Scientist: The target is the bacterial UPF0250 protein EV695_4011, possibly just one domain: MTVQDEETLIEFPCEFPVKVMGAAIPEFHSAVDKIVKTHDPEYNPDQTKQNTSKTGKYVSLTLTIHAKDKPQLDALYQDLTNHELVVWAL

The starting design is a nanobody, numbered sequentially rather than by an antibody scheme: QVQLVESGGGLVQAGGSLRLSCAASGFTGPPKYFAWFRRAPGKEREFVAAISPKGGIAFYTDSVKGRFTISRDHAKNTVSLQMNSLRPEDTAVYYCATRALGVGGIYWGQGTRVTVSA

In silico complex, binder last:
Amino acid sequence: MTVQDEETLIEFPCEFPVKVMGAAIPEFHSAVDKIVKTHDPEYNPDQTKQNTSKTGKYVSLTLTIHAKDKPQLDALYQDLTNHELVVWAL
Amino acid sequence: QVQLVESGGGLVQAGGSLRLSCAASGFTGPPKYFAWFRRAPGKEREFVAAISPKGGIAFYTDSVKGRFTISRDHAKNTVSLQMNSLRPEDTAVYYCATRALGVGGIYWGQGTRVTVSA
């Protein structure tokens, strides 16, 4: 049982932040970009914020998604979480 | 029903250690991700560590790297956070989390309190 049901009252359309973590390798960045562009053709990678660990081993990307509805966001999260290079998505 | 139950929190002096545990139940199959987050007084919840079963990869926020170790027991469906060299700024409620499908599909535990005194 979830104690905190975060059925968010999201008002569409909106800019929605999605956080994705993985190894700091080019294949991870390419995979994320390809998945995001499939679901958000207006995606601007210049808006993506990157946090890299001090050793450079891992990276967290905060994506700005132009979300039009919940099914679009759900499909994006499905594709991200199914990708083998994604360690974790929020 | 999915449940995440944290344990292991408490009061400890700076420099000490604590081991947090999270037991997961009610999933159809094992969860693919586990993460630890924390919420310090007056602050928003922040990411601490995550672990993926694929390749056994662990990821840590910079402030805890080298001091905290996330580990996973697939047979018992539990995840642990070993916290060493604790500092007062590590004082927070620590939450275990895992992801379900879709937006807002994060399951959270109730939290376990860690207080680090000087």

How does it sit on the target?

Colleague: It has no reliable placement. Every structure here, and every gain, loss or tie, comes from computation rather than measurement.

Scientist: What does Y33P+L101E+V103Y do, across CDR1 and CDR3?

Colleague: It makes a better predicted binder and becomes the working design. The nanobody now settles, with P33 against target W88 and E101 grazing target Q78. Its Y103 rests on target I10, F16, K70, L73 and Y77 and makes a backbone hydrogen bond to D74. A ring plausibly suits that largely hydrophobic patch, though the three changes cannot be separated.

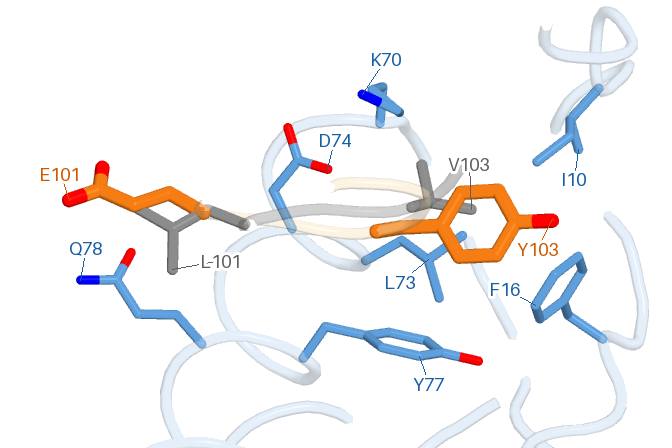
V103Y and L101E (old side chains gray, new orange) with target I10, F16, L73, Y77 and Q78 (blue). Each close-up shows one of several predicted models, with close polar atoms joined by dashes; a bond that most other predictions lack is treated as absent in the text.

Scientist: And Y103I alone?

Colleague: This mutant is a poorer predicted binder. The tyrosine's contacts give way to an uncertain placement. Isoleucine is hydrophobic too, so the patch seems to need reach or shape as well.

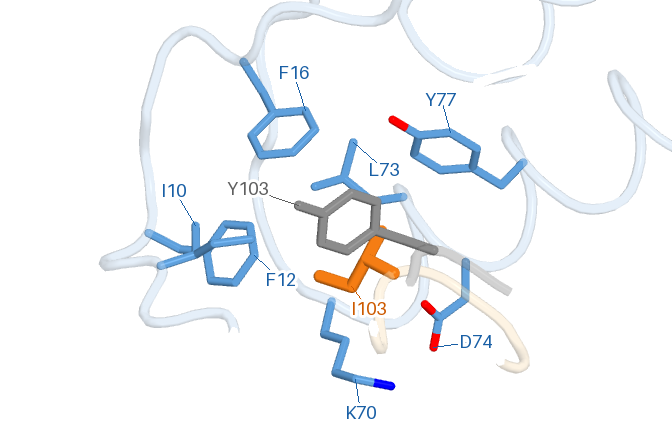
Y103I beside target I10, F16, L73 and Y77.

Scientist: How about F34M+Y103P?

Colleague: Also a poorer predicted binder, with no settled pose. Binder F34, in CDR1, only brushes target W88, whereas Y103 covers a whole patch. Proline removes that aromatic surface and constrains the backbone, making it the likelier cause.

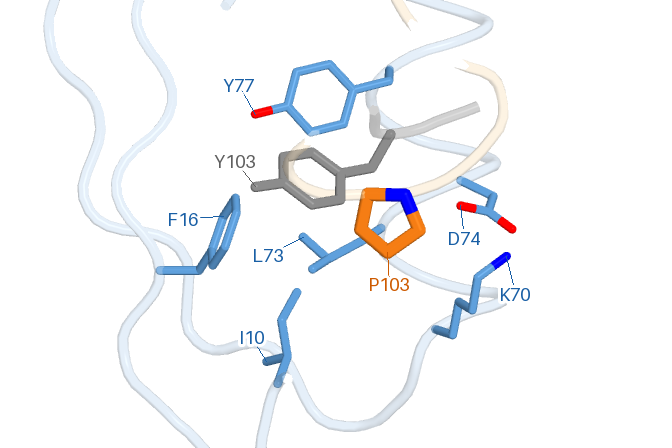
Y103P near target F16, L73, D74 and Y77.

Scientist: What comes of I57P+Y103E+Y107F?

Colleague: A poorer predicted binder, which cannot be placed reliably. In the working design, I57 of CDR2 leans on target V87, while Y107 of CDR3 has no lasting contact. Glutamate among hydrophobic residues is probably costly, and proline may distort CDR2.

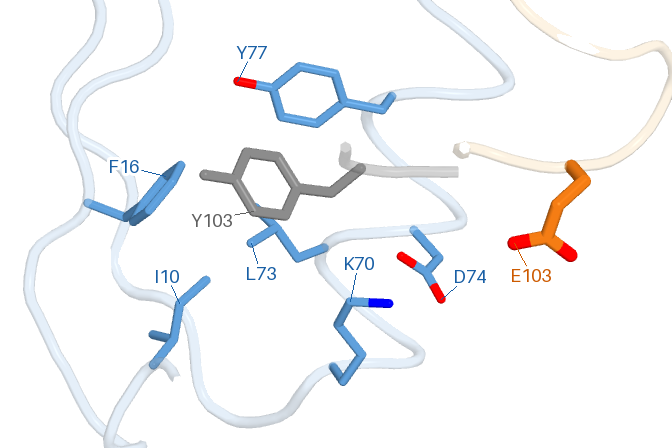
Y103E laid onto the earlier pose, with target I10, F16, L73 and Y77.

Scientist: And F34M+I106V?

Colleague: It is an equivalent predicted binder, so the working design stays. Methionine brushes target W88 as phenylalanine does, and CDR3 position 106 makes no consistent contact either way, although binder F59 picks up target S60. This tolerance of F34M points further to proline as the problem in F34M+Y103P.

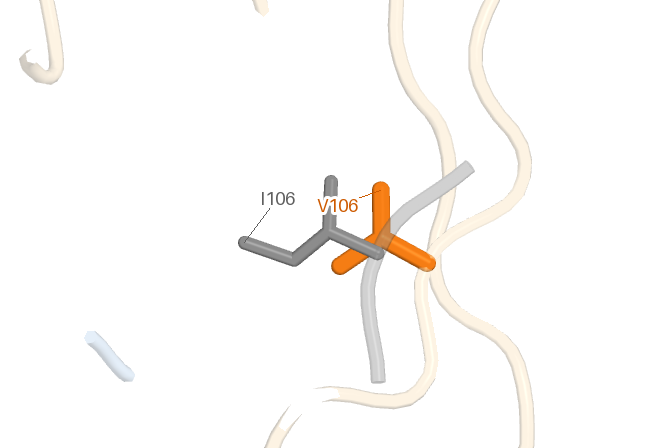
I106V, with no target residue near enough to draw.

Scientist: What about G104Y in CDR3?

Colleague: That gives a better predicted binder and is kept. Glycine hardly reaches target E7; tyrosine lies against E7 and K70, with backbone hydrogen bonds to Q4 and D74. Binder Y103 gives up target K70, but binder P33, F47 and F59 gain target T81, L90 and S60, respectively. The added ring may steady the wider interface.

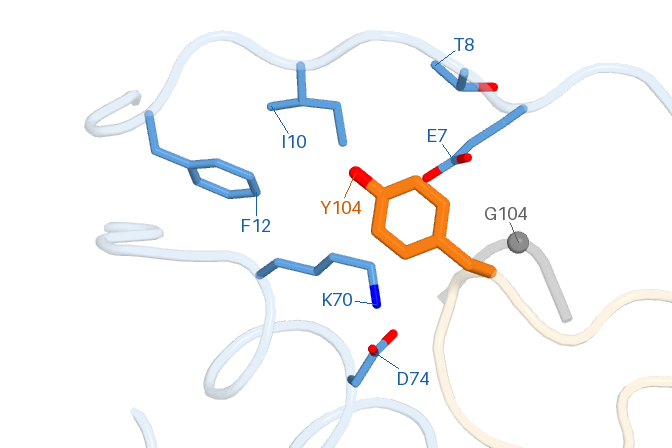
G104Y with target E7, K70 and D74.

Scientist: How does Y103K fare?

Colleague: It is a poorer predicted binder, lacking a dependable pose. The tyrosine covers target I10, F16, L73 and Y77, and a flexible, charged lysine is presumably an inadequate cover by itself.

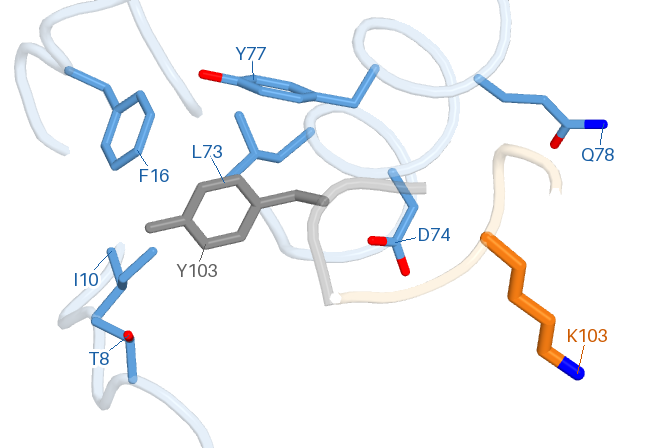
Y103K laid onto the earlier pose, beside target I10, F16, L73 and Y77.

Scientist: And I57E+Y103F+Y107N?

Colleague: A far poorer predicted binder results, and its placement is uncertain. Glutamate puts charge where binder I57 meets the nonpolar target residues A23 and V87, while binder Y107 has only a glancing contact with target T2 to lose. Phenylalanine keeps the ring at 103, so I57E is a reasonable suspect, though the missing hydroxyl could matter.

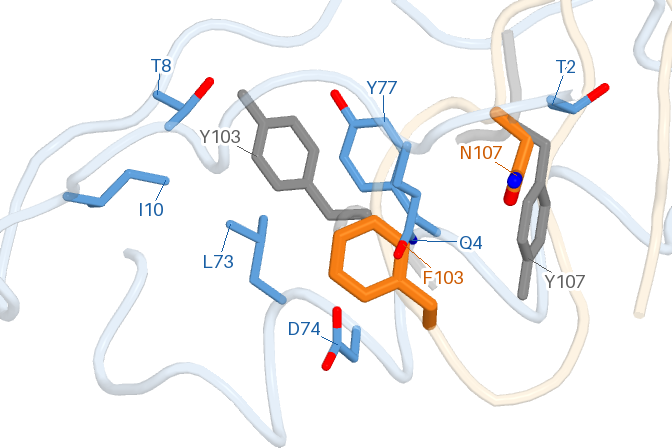
Y103F and Y107N laid onto the earlier pose, with target T2, Q4, L73 and Y77.

Scientist: What happens with I51P+Y103H?

Colleague: This too is a far poorer predicted binder, without a clear pose. Binder I51 scarcely meets target V87, but proline could disrupt the strand leading into CDR2. Histidine also offers the hydrophobic patch a smaller, more polar ring. Either could contribute.

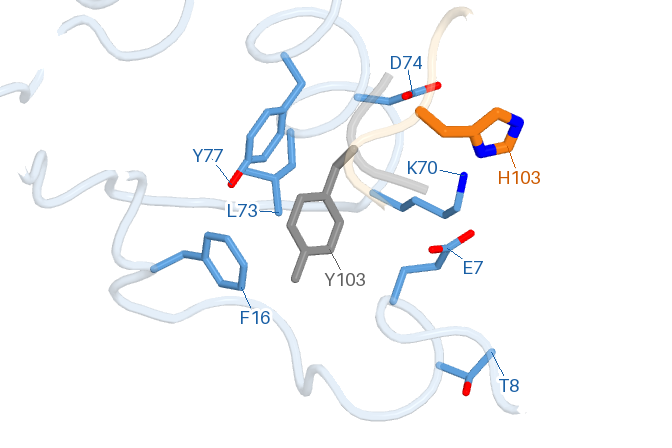
Y103H near target F16, L73, D74 and Y77.

Scientist: What does K54G do in CDR2?

Colleague: It is neither a better nor a poorer predicted binder, and is not kept. Lysine's faint contact with target E84 becomes a backbone hydrogen bond, and binder S52 bonds to E84 too. However, binder F47 loses target L90, and binder F59 loses target V59 and S60, perhaps cancelling the gain.

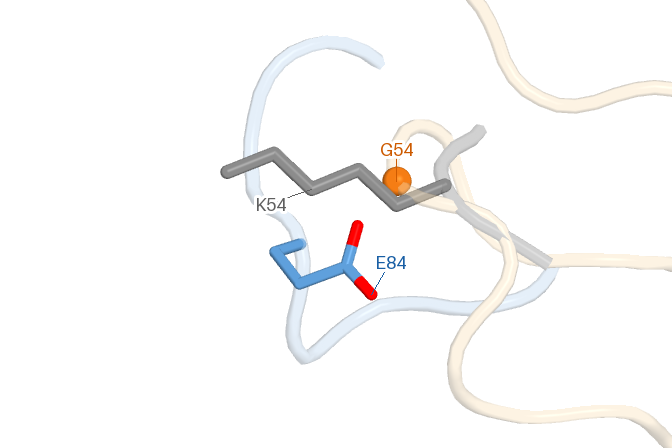
K54G beside target E84.

Scientist: And F34S+F59G+Y103R?

Colleague: The mutant is a poorer predicted binder. Position 34 still skims target W88. In CDR2, F59 lies across target M21, Y58, V59 and S60, whereas glycine makes only marginal contacts. Arginine keeps target Y77 and the backbone bond to D74 but loses I10, F16 and L73. A new backbone bond from binder Y60 to target Y58 apparently cannot offset the lost packing.

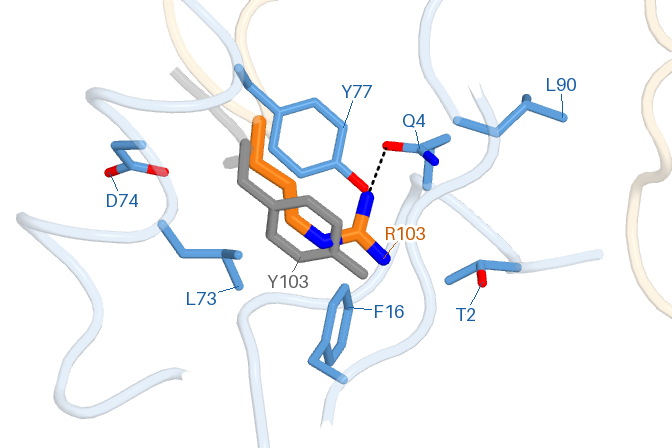
Y103R with target F16, L73, D74 and Y77.

Scientist: How about G55T?

Colleague: It yields a better predicted binder and is carried forward. This CDR2 glycine has no regular partner, and threonine only just reaches target E84, so the contacts do not explain the gain.

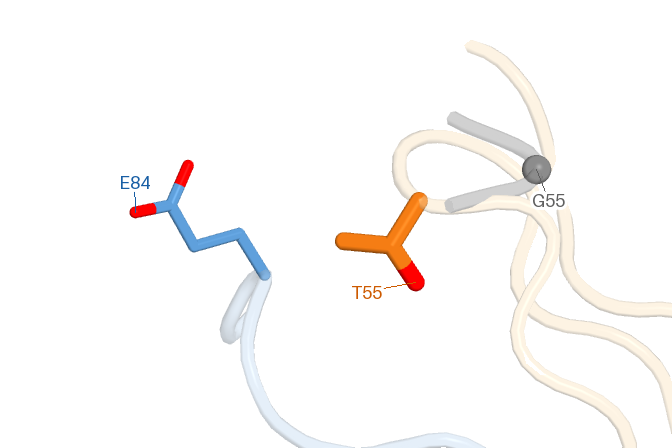
G55T near target E84.

Scientist: What follows from S52A+Y103K+G105E?

Colleague: A better predicted binder, and the new working design. Alanine keeps serine's contact with target V87. Binder K103 leaves the hydrophobic patch for a salt bridge with target D74, while binder Y104 takes over target F16, L73 and Y77. Unlike the unengaged glycine, E105 meets target E7, hydrogen bonds to the T8 backbone and forms a salt bridge with K70. Both new charges also lie near like charges. The handover between rings may explain why Y103K is tolerated here but not alone.

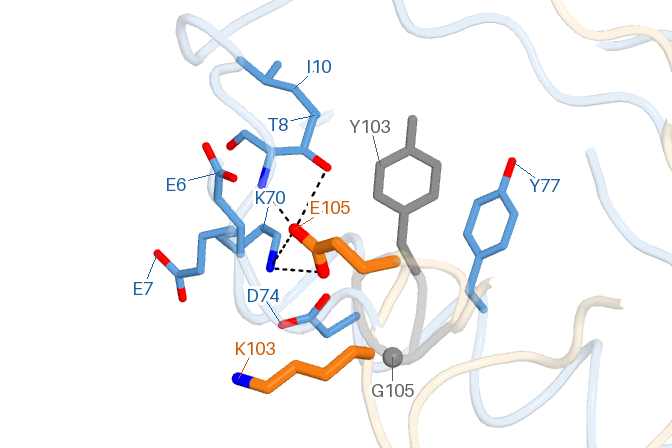
Y103K and G105E with target E7, T8, K70 and D74.

Scientist: And A50I+I51L+T98W, in CDR2 and CDR3?

Colleague: That is a far poorer predicted binder. Position 50 stays against target W88, but 51 and 98 lose their light contacts with target V87 and W88. The nanobody shifts, pulling its A52 and I57 off V87 and its P33 off target T81. Added bulk may prevent close seating.

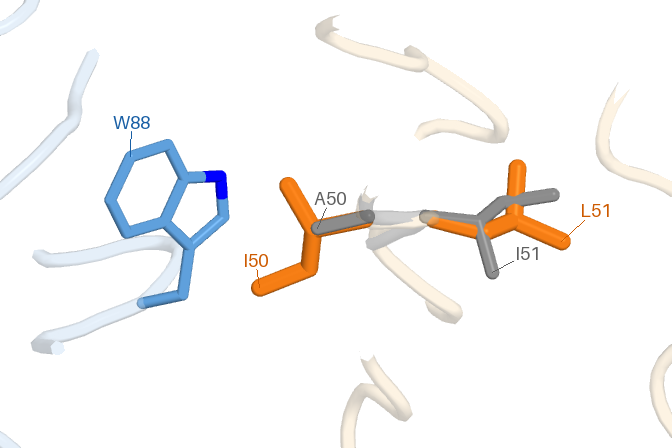
A50I and I51L at target W88, with the old binder laid onto the new pose.

Scientist: What about A52Y+F59L?

Colleague: It makes a far poorer predicted binder, with no trustworthy placement. Binder A52 sits against target V87, where tyrosine may not fit, and leucine may not span target M21, Y58, S60 and V87 as the F59 ring does. Neither change is isolated.

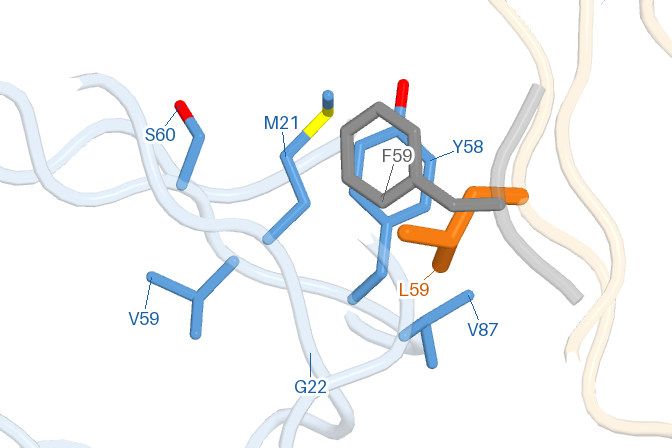
F59L among target M21, Y58, S60 and V87.

Scientist: And A50V by itself?

Colleague: A far poorer predicted binder. Valine keeps alanine's contact with target W88 and adds L90, but the nanobody moves: its A35 and F37 lose W88, and its P33 loses target T81. New contacts elsewhere do not compensate. As with the isoleucine mutant, there appears to be little room at 50.

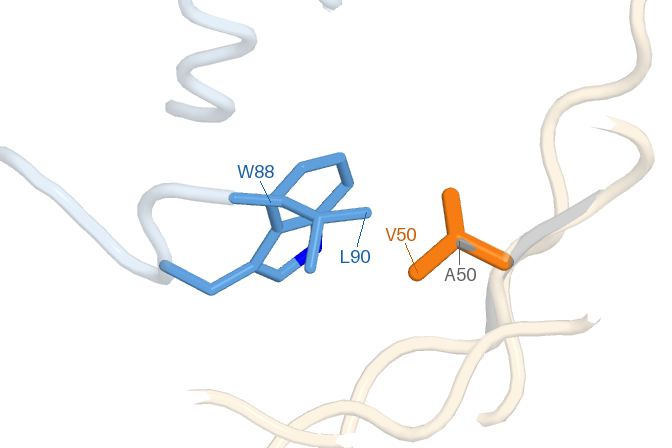
A50V at target W88 and L90, with the old binder laid onto the new pose.

Scientist: How does A58T+A100L fare?

Colleague: This mutant is a better predicted binder and is adopted. Position 58 in CDR2 still only grazes target Y58, and 100 in CDR3 remains without a steady partner. Binder E101 and the G102 backbone gain hydrogen bonds to target Q78, while K103 and E105 lose packing against target D74 and E7. The benefit may be indirect, through loop shape.

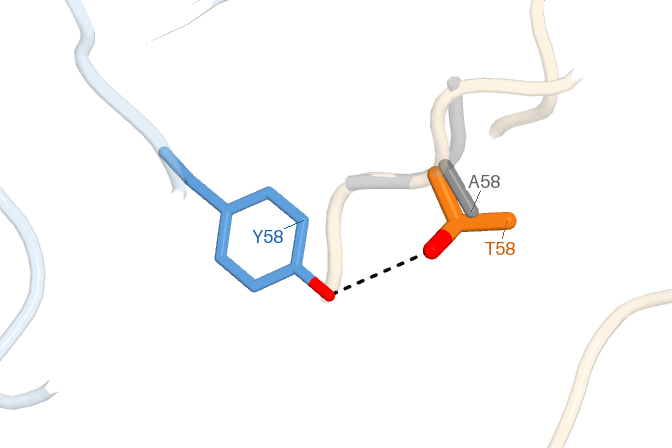
A58T beside target Y58.

Scientist: Which design is best overall?

Colleague: That one, a far better predicted binder than the start, with a confidently modelled interface. It carries Y33P+S52A+G55T+A58T+A100L+L101E+V103K+G104Y+G105E and reads: QVQLVESGGGLVQAGGSLRLSCAASGFTGPPKPFAWFRRAPGKEREFVAAIAPKTGITFYTDSVKGRFTISRDHAKNTVSLQMNSLRPEDTAVYYCATRLEGKYEIYWGQGTRVTVSA

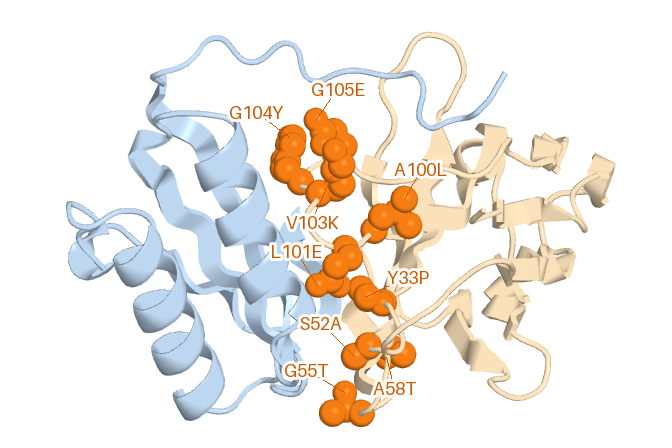
The final complex, target pale blue and binder pale orange, with side chains that differ from the start as orange spheres.

Scientist: So what does this target want from a binder?

Colleague: The predictions favor covering two hydrophobic areas. On the target's strands, W88 is surrounded by binder P33, A35, A50, I106 and the framework rings F37 and F47, which also meet target L90. Nearby, a small residue at binder 52, a hydrophobic one at 57 and an aromatic at 59 cover target V87, with that ring extending over M21 and Y58.

The other area, target I10, F16, L73 and Y77, favors a CDR3 tyrosine, supplied from 103 or, in the best design, 104. Polar partners suit its rim: a backbone bond to target D74, hydrogen bonds to Q78 and a glutamate at binder 105 facing target K70. The predictions argue against enlarging binder A50 or removing the tyrosine without another to replace it. Less certainly, since these changes come in combinations, they disfavor bulk at 52, proline at 51 or 57, negative charge at 57 and losing the ring at 59.